# Nanobody designs against a bacterial YCII-related domain-containing protein

Target sequence: MKFLVSVIDSQTRSPHTPQEIKAIDDFNDKLSAHGQRIFAGGLDSPASAIVFDNRNGANKSSEGPFISSDEFFSGFWIIEAESMEIAKELAAEGSRSCNRKVELRPLLG

Starting nanobody, numbered sequentially along the chain: QVQLVESGGGLVQAGDSLRLSCAASGLTLSDYIMGWFRQAPGREREFVASIQWSDGTTYGTDSVKGRFAISRDNAKNTMYLQMNSLKPEDTAVYYCAAVRYIPYGNSKWYWGQGTQVTVSS

Predicted structure:
């Protein structure tokens, strides 16, 4: 089963400390050792986002995030886990490692 | 080819000061965070302090806040840790580290050999 673990940040918290960086690397190494790390990446600030809306040929775009919020996604993991229970444990560990709120969401398929 | 070389460790009394140095070679430090970690016997290696090389922004763990000061010399590619009001609890091997952070990827870490600091009561 595949899951998206999204990292949530706020305007008052960034960048990562060296302690957090090391914990993230140790977590990534652990995921990889168990075949559980598919991909991970960081996201630039919401100010760097661009929204494209071509529903029904609308041909619209705008700068900034699709929703204005004090919290936003700053990074993510795509993980492979045998069950939702294992995925919950990995998400909790990921949250501790990056010292950020995370959202766990199963991928469809 | 990358080397981090610590110096300045030793045996001191509680309340004394020491200054650690870490000389870096083989890196373009402007892309790196440099820092100090320490490891006491039977304990895990723990973060002490760091400096973002490009802008001089520093971080320090709560247990050393106000006692330890990290600094850099760009011309010498050298980081320093000024350790004041040393306590027996500060006894550890101190490691210099350099990291180029890759967000949520695996960052590249380099480590020095370590220098022993022993604080007697």
């Amino acid at each position: 089963m595949k899951f998206l673990v999204s990292v949530i940040d706020s305007q008052t918290r960034s960048p990562h400390t060296p302690q957090e960086i090391k914990a993230i690397d140790d977590f990534n190494d652990k995921l990889s050792a168990h075949g559980q790390r598919i991909f991970a990446g960081g996201l630039d600030s919401p100010a760097s986002a661009i929204v494209f809306d071509n529903r029904n040929g609308a041909n619209k775009s705008s700068e900034g995030p699709f929703i204005s919020s004090d919290e936003f996604f700053s990074g993510f993991w795509i993980i492979e886990a045998e069950s939702m229970e294992i995925a919950k444990e990995l998400a909790a560990e990921g949250s501790r490692s990056c010292n950020r709120k995370v959202e766990l969401r199963p991928l469809l398929g | 080819q990358v080397q981090l070389v610590e110096s300045g460790g030793g045996l001191v009394q509680a309340g004394d000061s020491l200054r650690l140095s870490c000389a870096a070679s083989g890196l373009t430090l402007s892309d790196y965070i440099m820092g100090w970690f320490r490891q006491a016997p039977g304990r895990e290696r723990e973060f002490v302090a760091s400096i973002q090389w490009s802008d001089g922004t520093t971080y320090g763990t709560d247990s050393v806040k106000g006692r330890f000061a990290i600094s850099r010399d760009n011309a010498k590619n050298t980081m320093y840790l000024q350790m004041n009001s040393l306590k027996p609890e500060d006894t550890a091997v101190y490691y210099c580290a350099a990291v180029r952070y890759i967000p949520y990827g695996n960052s590249k870490w380099y480590w020095g050999q370590g220098t022993q600091v022993t604080v007697s009561s």

All structures and effects on binding were computed, not measured.

## 1. Tyr104→Leu + Asn106→Asp

In the binder's CDR3, Tyr104 filled a pocket lined by target Val7, His16, Ile24, Gly41, Gly75, Trp77 and Cys98, while Asn106 hydrogen-bonded to target Asp29. With these mutations, predicted affinity worsened, and they were dropped. No reliable binding position emerged. Leucine may have underfilled the pocket, or aspartate may have repelled Asp29.

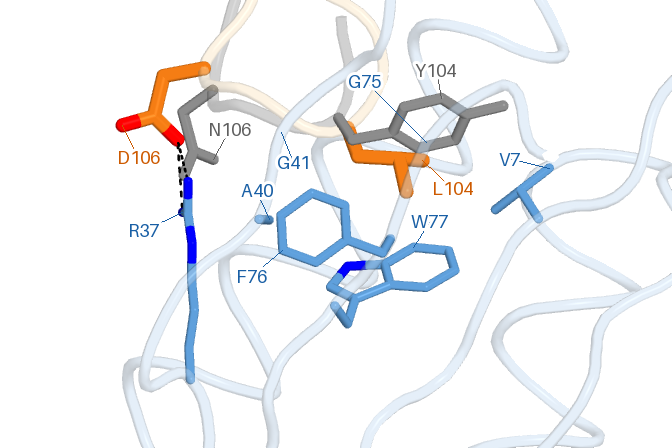
Tyr104→Leu + Asn106→Asp near target Val7, Arg37 and Trp77, with old side chains gray, new ones orange and target residues blue. Each close-up shows one of several predicted models, with close polar atoms joined by dashes; the text counts only contacts that most of the models share.

## 2. Thr57→Arg + Pro103→Trp + Tyr104→Arg

Binder Thr57 in CDR2 had no stable contact, Pro103 made a backbone hydrogen bond with target Gly42, and Tyr104 occupied the pocket. Relative to the parent sequence, predicted binding improved greatly, and this design replaced it.

The binder shifted. Trp103 took over the pocket, while Arg104 kept a backbone bond to target Arg37. Arg57 formed a salt bridge with target Asp9 and bonded to the backbone of target Ser10 and Arg13, despite the nearby positive charge of target Arg100. A larger buried ring and a new polar anchor probably both helped.

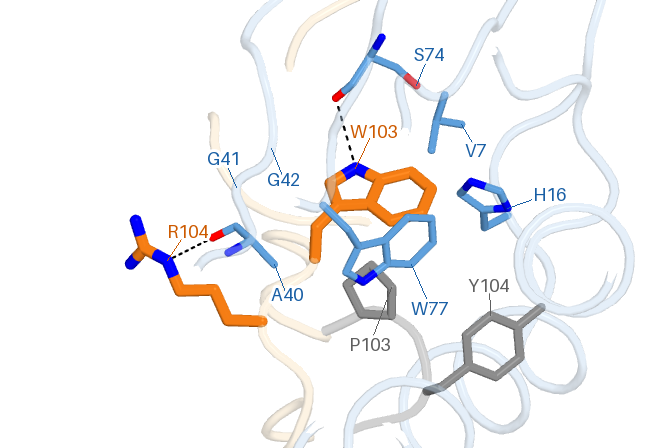
Tyr104→Arg + Pro103→Trp near target Val7, His16 and Trp77, with the old binder laid onto the new pose.

## 3. Asp31→Glu + Ile51→Leu + Tyr59→Leu

Binder Asp31 had no lasting contact, Ile51 grazed target Pro15, and Tyr59 rested on target Ser14. The mutations rendered the binder more potent in the prediction and were carried forward. Glu31 and Leu51 engaged no more than their predecessors, but Leu59 reached target Thr17 as well as Ser14. A better fit to this loop may have contributed.

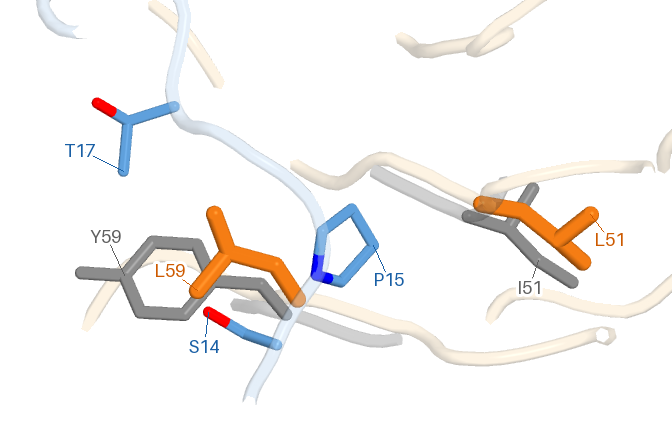
Tyr59→Leu + Ile51→Leu beside target Ser14, Pro15 and Thr17.

## 4. Ser54→Lys + Tyr101→His

Binder Ser54 brushed target Asp44 and Ser45, and Tyr101 lay against target His16. This design was a stronger predicted hit and became the parent sequence. Lys54 hydrogen-bonded to the backbone of target Leu43 and lay along Asp44, where a positive charge plausibly suited the acidic neighbor. His101 touched target Ile24 as well as His16. Either could explain the gain.

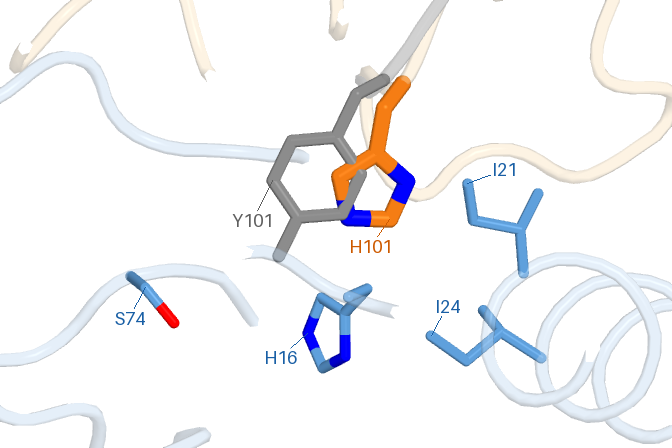
Tyr101→His beside target His16, Ile21 and Ile24.

## 5. Arg57→Thr + Trp103→Pro

Binder Arg57 held the salt bridge to target Asp9, and Trp103 filled the pocket. For this variant, predicted binding strength shrank sharply, so the parent sequence stayed. The binder could not be placed with confidence, probably because both anchors were gone and position 104 no longer offered a substitute ring.

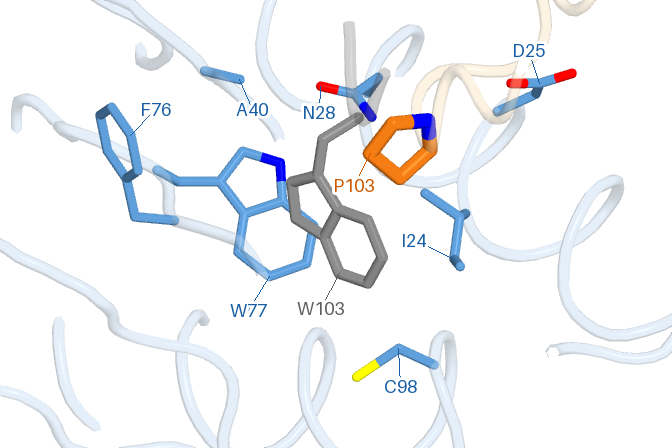
Trp103→Pro near target Ile24, Trp77 and Cys98, with the variant laid onto the earlier design's pose.

## 6. Asp55→Tyr + Ile102→Val + Trp103→Phe

Binder Asp55 skimmed target Ser45, Ile102 bonded backbone to backbone with target Gly42, and Trp103 sat in the pocket. Predicted affinity worsened greatly, and the design was discarded. Tyr55 added hydrogen bonds to target Asp44 and Ser45, and Val102 kept the backbone bond. Phe103, however, lost target His16, Gly41, Gly42, Gly75 and Phe76, suggesting that its smaller ring left the pocket partly empty.

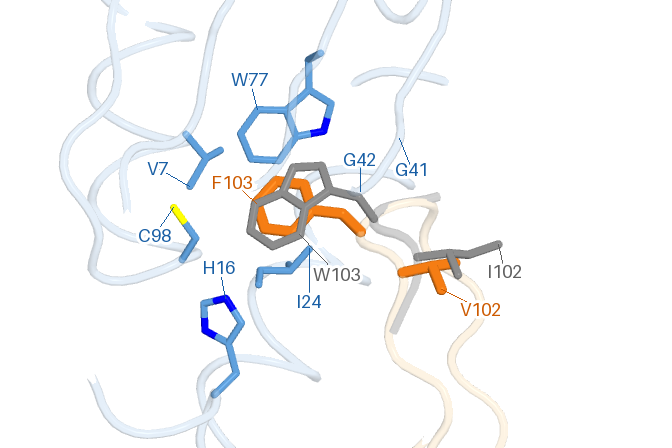
Trp103→Phe + Ile102→Val among target Val7, His16, Gly42 and Trp77.

## 7. Arg57→Thr + Leu59→Tyr + Trp103→Pro

Binder Arg57 paired with target Asp9, Leu59 touched target Ser14 and Thr17, and Trp103 occupied the pocket. Against the parent sequence, computed binding deteriorated steeply, and nothing was retained. As in design 5, the placement was unreliable; restoring Tyr59 did not offset the other reversions.

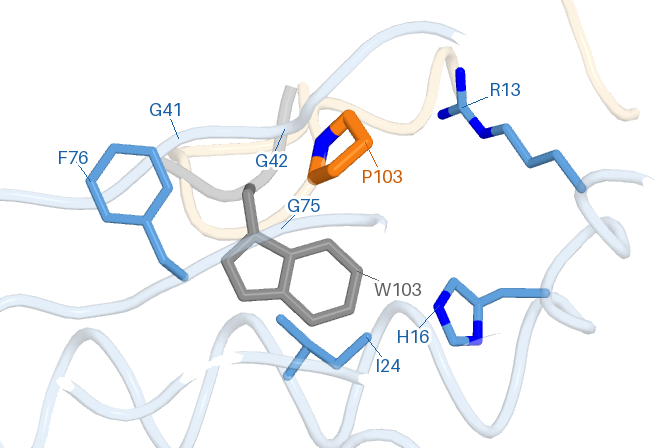
Trp103→Pro near target His16, Ile24 and Phe76.

## 8. His101→Phe + Ile102→Thr + Arg104→Gly

Binder His101 touched target His16 and Ile24, while Ile102 and Arg104 used their backbones to bond with target Gly42 and Arg37. The mutations made the binder less potent in the prediction and were dropped. Both bonds survived and Phe101 added target Ile21, so the contacts did not explain the loss. Glycine may have loosened the loop.

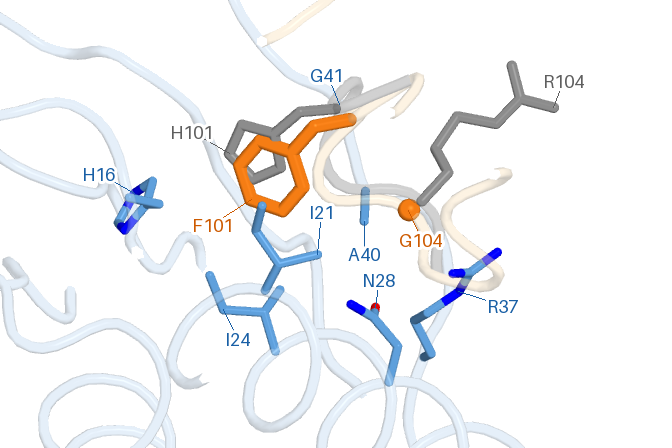
His101→Phe + Arg104→Gly near target His16, Ile21, Ile24 and Arg37.

## 9. Ser50→Ile + Trp103→Thr + Arg104→Phe

Binder Ser50 grazed target Pro15, Trp103 filled the pocket, and Arg104 bonded to target Arg37. This was a far weaker predicted hit than the parent sequence, which stood. Ile50 met target Pro15 and Pro18, but Thr103 only brushed target Gly42. Phe104 reached target Gly42, Gly75 and Trp77, apparently too little of the pocket to replace tryptophan.

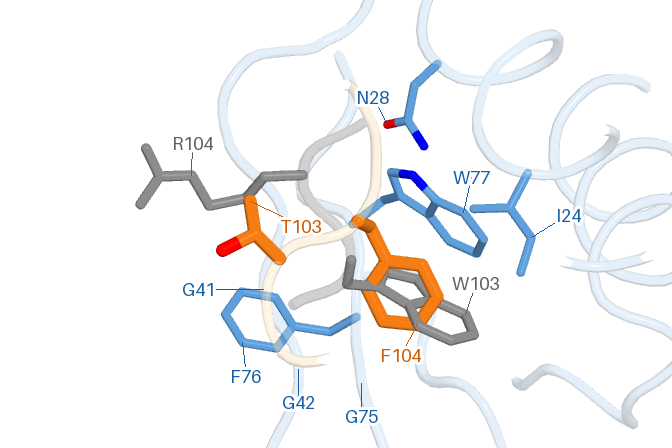
Trp103→Thr + Arg104→Phe near target Gly42, Gly75 and Trp77.

## 10. Ile102→Met + Asn106→Ile + Ser107→Thr

Binder Ile102 made the backbone bond with target Gly42, while Asn106 and Ser107 hydrogen-bonded to target Asp25. The variant's predicted binding strength fell steeply, and it was set aside. Met102 lay against target His16, Ile21 and Ile24 without the Gly42 bond. Ile106 disengaged, and Thr107 bonded to Asp25 only through its side chain. Trp103 lost target Gly75 and Cys98, suggesting that the loop had been unseated.

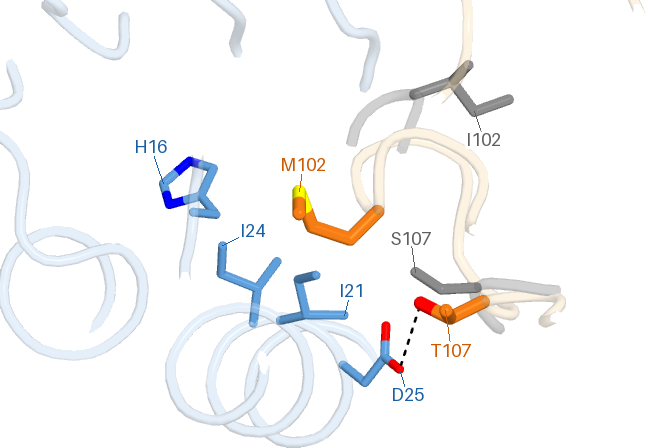
Ile102→Met + Ser107→Thr near target His16, Ile21 and Asp25, with the old binder laid onto the new pose.

## 11. Ile102→Ala + Gly105→Ala

Binder Ile102 bonded with target Gly42, and Gly105 lay lightly against target Asp25, Asn28 and Arg37. Modelled affinity worsened, leaving the parent sequence in place. Ala102 kept its bond and Ala105 remained peripheral, but binder Arg104 lost its bond to Arg37. The added methyl at 105 may have strained the loop, or the smaller residue at 102 may have supported it less well.

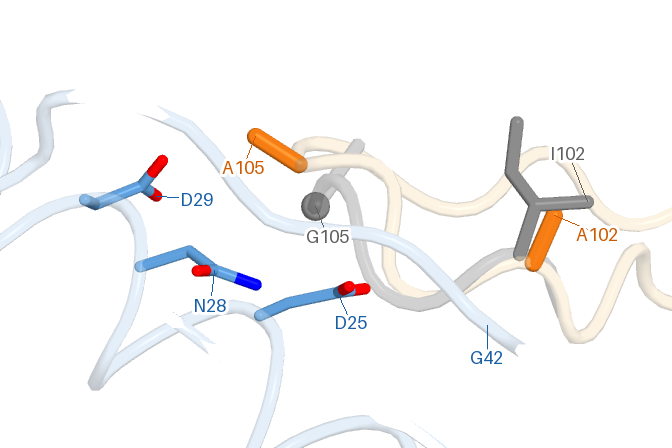
Gly105→Ala + Ile102→Ala near target Asp25, Asn28 and Gly42.

## 12. Ser50→Asp + Leu59→Phe + Val99→Tyr

Binder Ser50 skimmed target Pro15, Leu59 touched target Ser14 and Thr17, and Val99 met target Ile21. Compared with the parent sequence, predicted binding deteriorated greatly, and the mutations were dropped. The prediction settled on no trustworthy arrangement. Aspartate may have been poorly accommodated beside the proline, or tyrosine may have crowded Ile21.

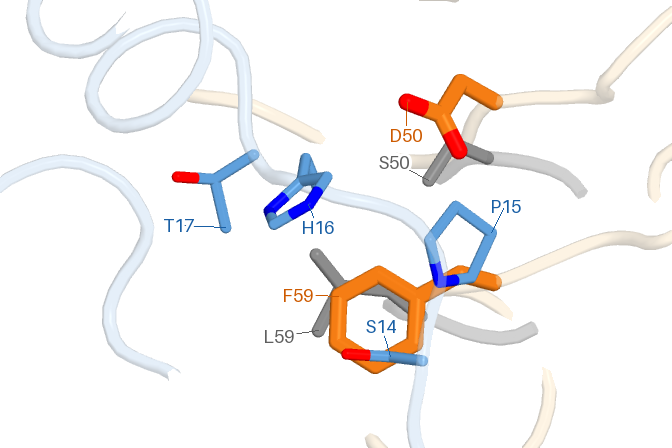
Leu59→Phe + Ser50→Asp near target Ser14, Pro15 and Thr17.

## 13. Ile33→Met + Ser50→Val

Binder Ile33 in CDR1 rested on target Pro15, which Ser50 also grazed. The pair rendered the binder much less potent in the prediction and was not kept. Met33 met target Ile21 instead, and Val50 met target Pro18. Binder Gln52 lost Pro15, while Lys54 traded its bond to target Leu43 for a salt bridge with Asp44. The fit around Pro15 had probably been disturbed.

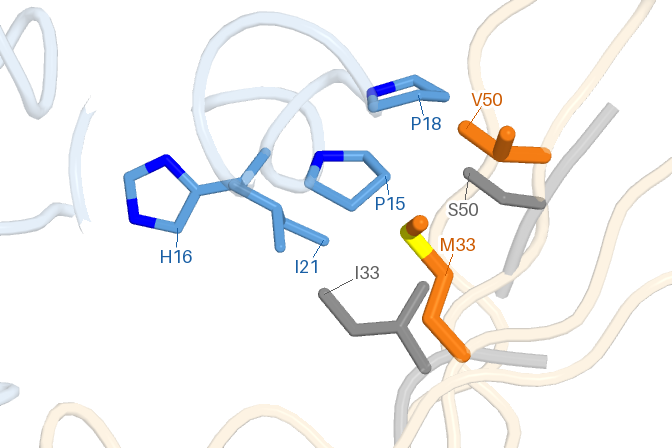
Ile33→Met + Ser50→Val near target Pro15, Pro18 and Ile21.

## 14. Ser30→Gly + Thr58→Ala + Val99→Ile

Binder Ser30 brushed target Asp44, Thr58 skimmed target Ser14 and Pro15, and Val99 touched target Ile21. The design was a much weaker predicted hit and went no further. Gly30 disengaged, Ala58 and Ile99 kept the old contacts, and binder Leu59 replaced Arg57 against Pro15. These small changes did not explain so large a loss.

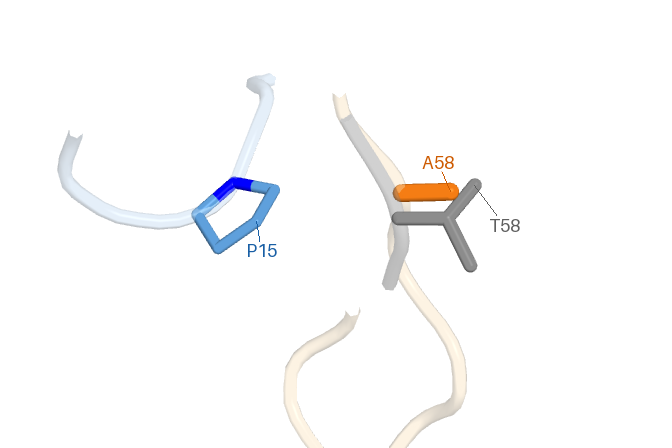
Thr58→Ala beside target Pro15.

## 15. Arg57→Thr + Trp103→Pro + Arg104→Tyr

Binder Arg57 paired with target Asp9, Trp103 held the pocket, and Arg104 bonded to target Arg37. With design 2's mutations thus reversed, predicted binding strength shrank sharply, and the parent sequence stayed. The binder shifted, Tyr104 returned to the pocket, and Thr57 made no stable contact. Design 5 differed only in having Arg104 and lacked a reliable placement, so a ring in the pocket seemed to help fix the binder's position.

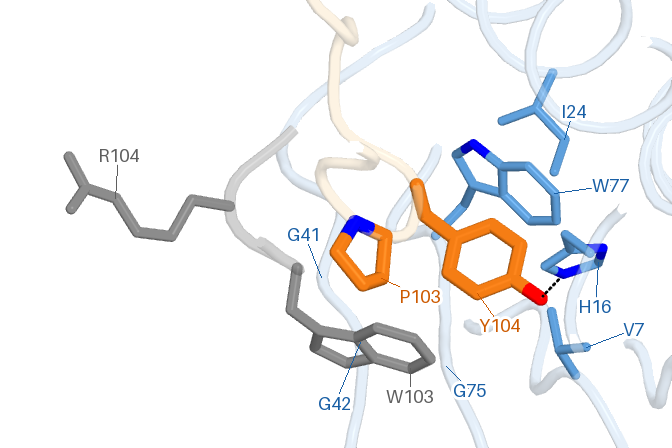
Arg104→Tyr + Trp103→Pro near target Val7, His16 and Trp77, with the old binder laid onto the new pose.

## 16. Arg57→Lys + Trp103→Met + Ser107→Gln

Binder Arg57 engaged target Asp9 and the neighboring backbone, Trp103 filled the pocket, and Ser107 bonded to target Asp25. Predicted affinity worsened greatly, and the design was discarded. Its position on the target was uncertain. Lysine lacks arginine's spread of hydrogen-bond donors and methionine lacks a broad ring, so keeping charge and hydrophobicity may not have sufficed.

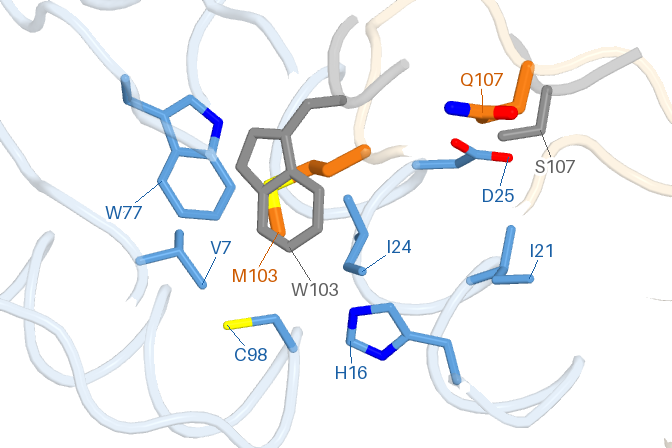
Trp103→Met + Ser107→Gln near target Ile24, Asp25 and Trp77.

## 17. Ser30→Tyr + Leu59→Phe + Asn106→Gln

Binder Ser30 grazed target Asp44, Leu59 touched target Ser14 and Thr17, and Asn106 bonded through its backbone to target Asp25. Predicted binding persisted about unchanged, and the parent sequence was retained. Tyr30 hydrogen-bonded to Asp44, and Gln106 to target Asp29 and the Asp25 backbone. Phe59 lost Thr17 and binder Trp103 lost target Gly75, so gains and losses may have cancelled. Phe59 was therefore an unlikely sole cause of design 12's decline.

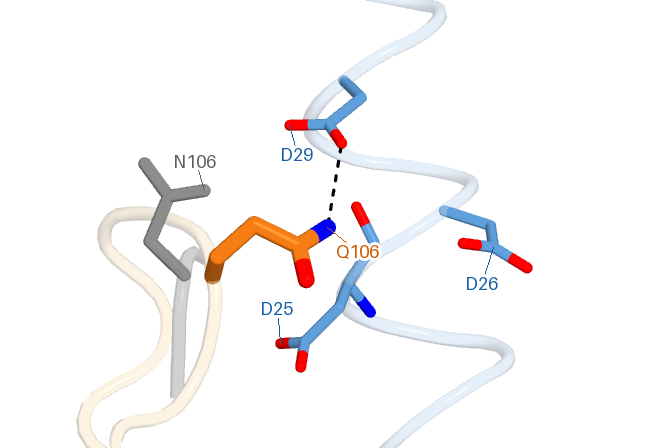
Asn106→Gln beside target Asp25, Asp26 and Asp29.

## What the predictions favor

The best was design 4, with a confidently modelled interface and far stronger predicted binding than the start. It carried Asp31→Glu + Ile51→Leu + Ser54→Lys + Thr57→Arg + Tyr59→Leu + Tyr101→His + Pro103→Trp + Tyr104→Arg.

Final sequence: QVQLVESGGGLVQAGDSLRLSCAASGLTLSEYIMGWFRQAPGREREFVASLQWKDGRTLGTDSVKGRFAISRDNAKNTMYLQMNSLKPEDTAVYYCAAVRHIWRGNSKWYWGQGTQVTVSS

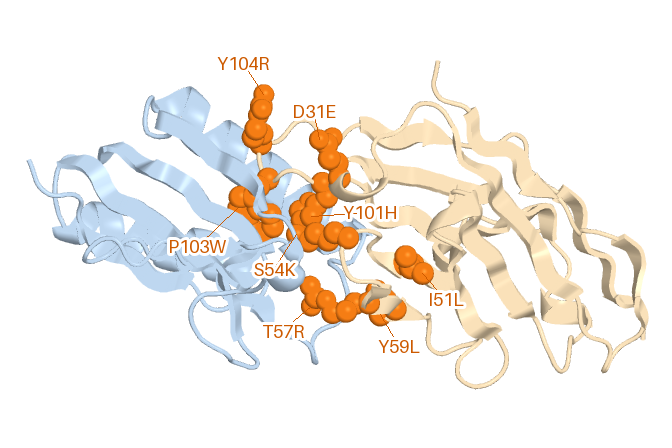
The final complex, with the target pale blue, the binder pale orange and side chains differing from the start as orange spheres.

The predictions favor tryptophan at binder position 103, filling the target pocket around Val7, His16, Ile24 and Trp77, and arginine at 57, pairing with target Asp9 and the adjacent backbone. Every design that replaced either fared far worse, although neither was tested alone.

Around these anchors, they favor a CDR3 that preserves hydrogen bonds from binder 102 to target Gly42, from 104 to Arg37, and from 106 and 107 to Asp25. Binder Ile102, Gly105, a polar residue at 106 and Ser107 suited that arrangement. Binder Lys54 beside target Asp44, Leu59 on the Ser14 loop and His101 against His16 and Ile24 came with plain predicted gains.

The changes to avoid, though all were tried only in combination, are a smaller side chain at 103, a larger one at Ser50 or Val99, and substitutions at Ile102. Extra hydrogen bonds at the rim did not make up for a poorly filled pocket.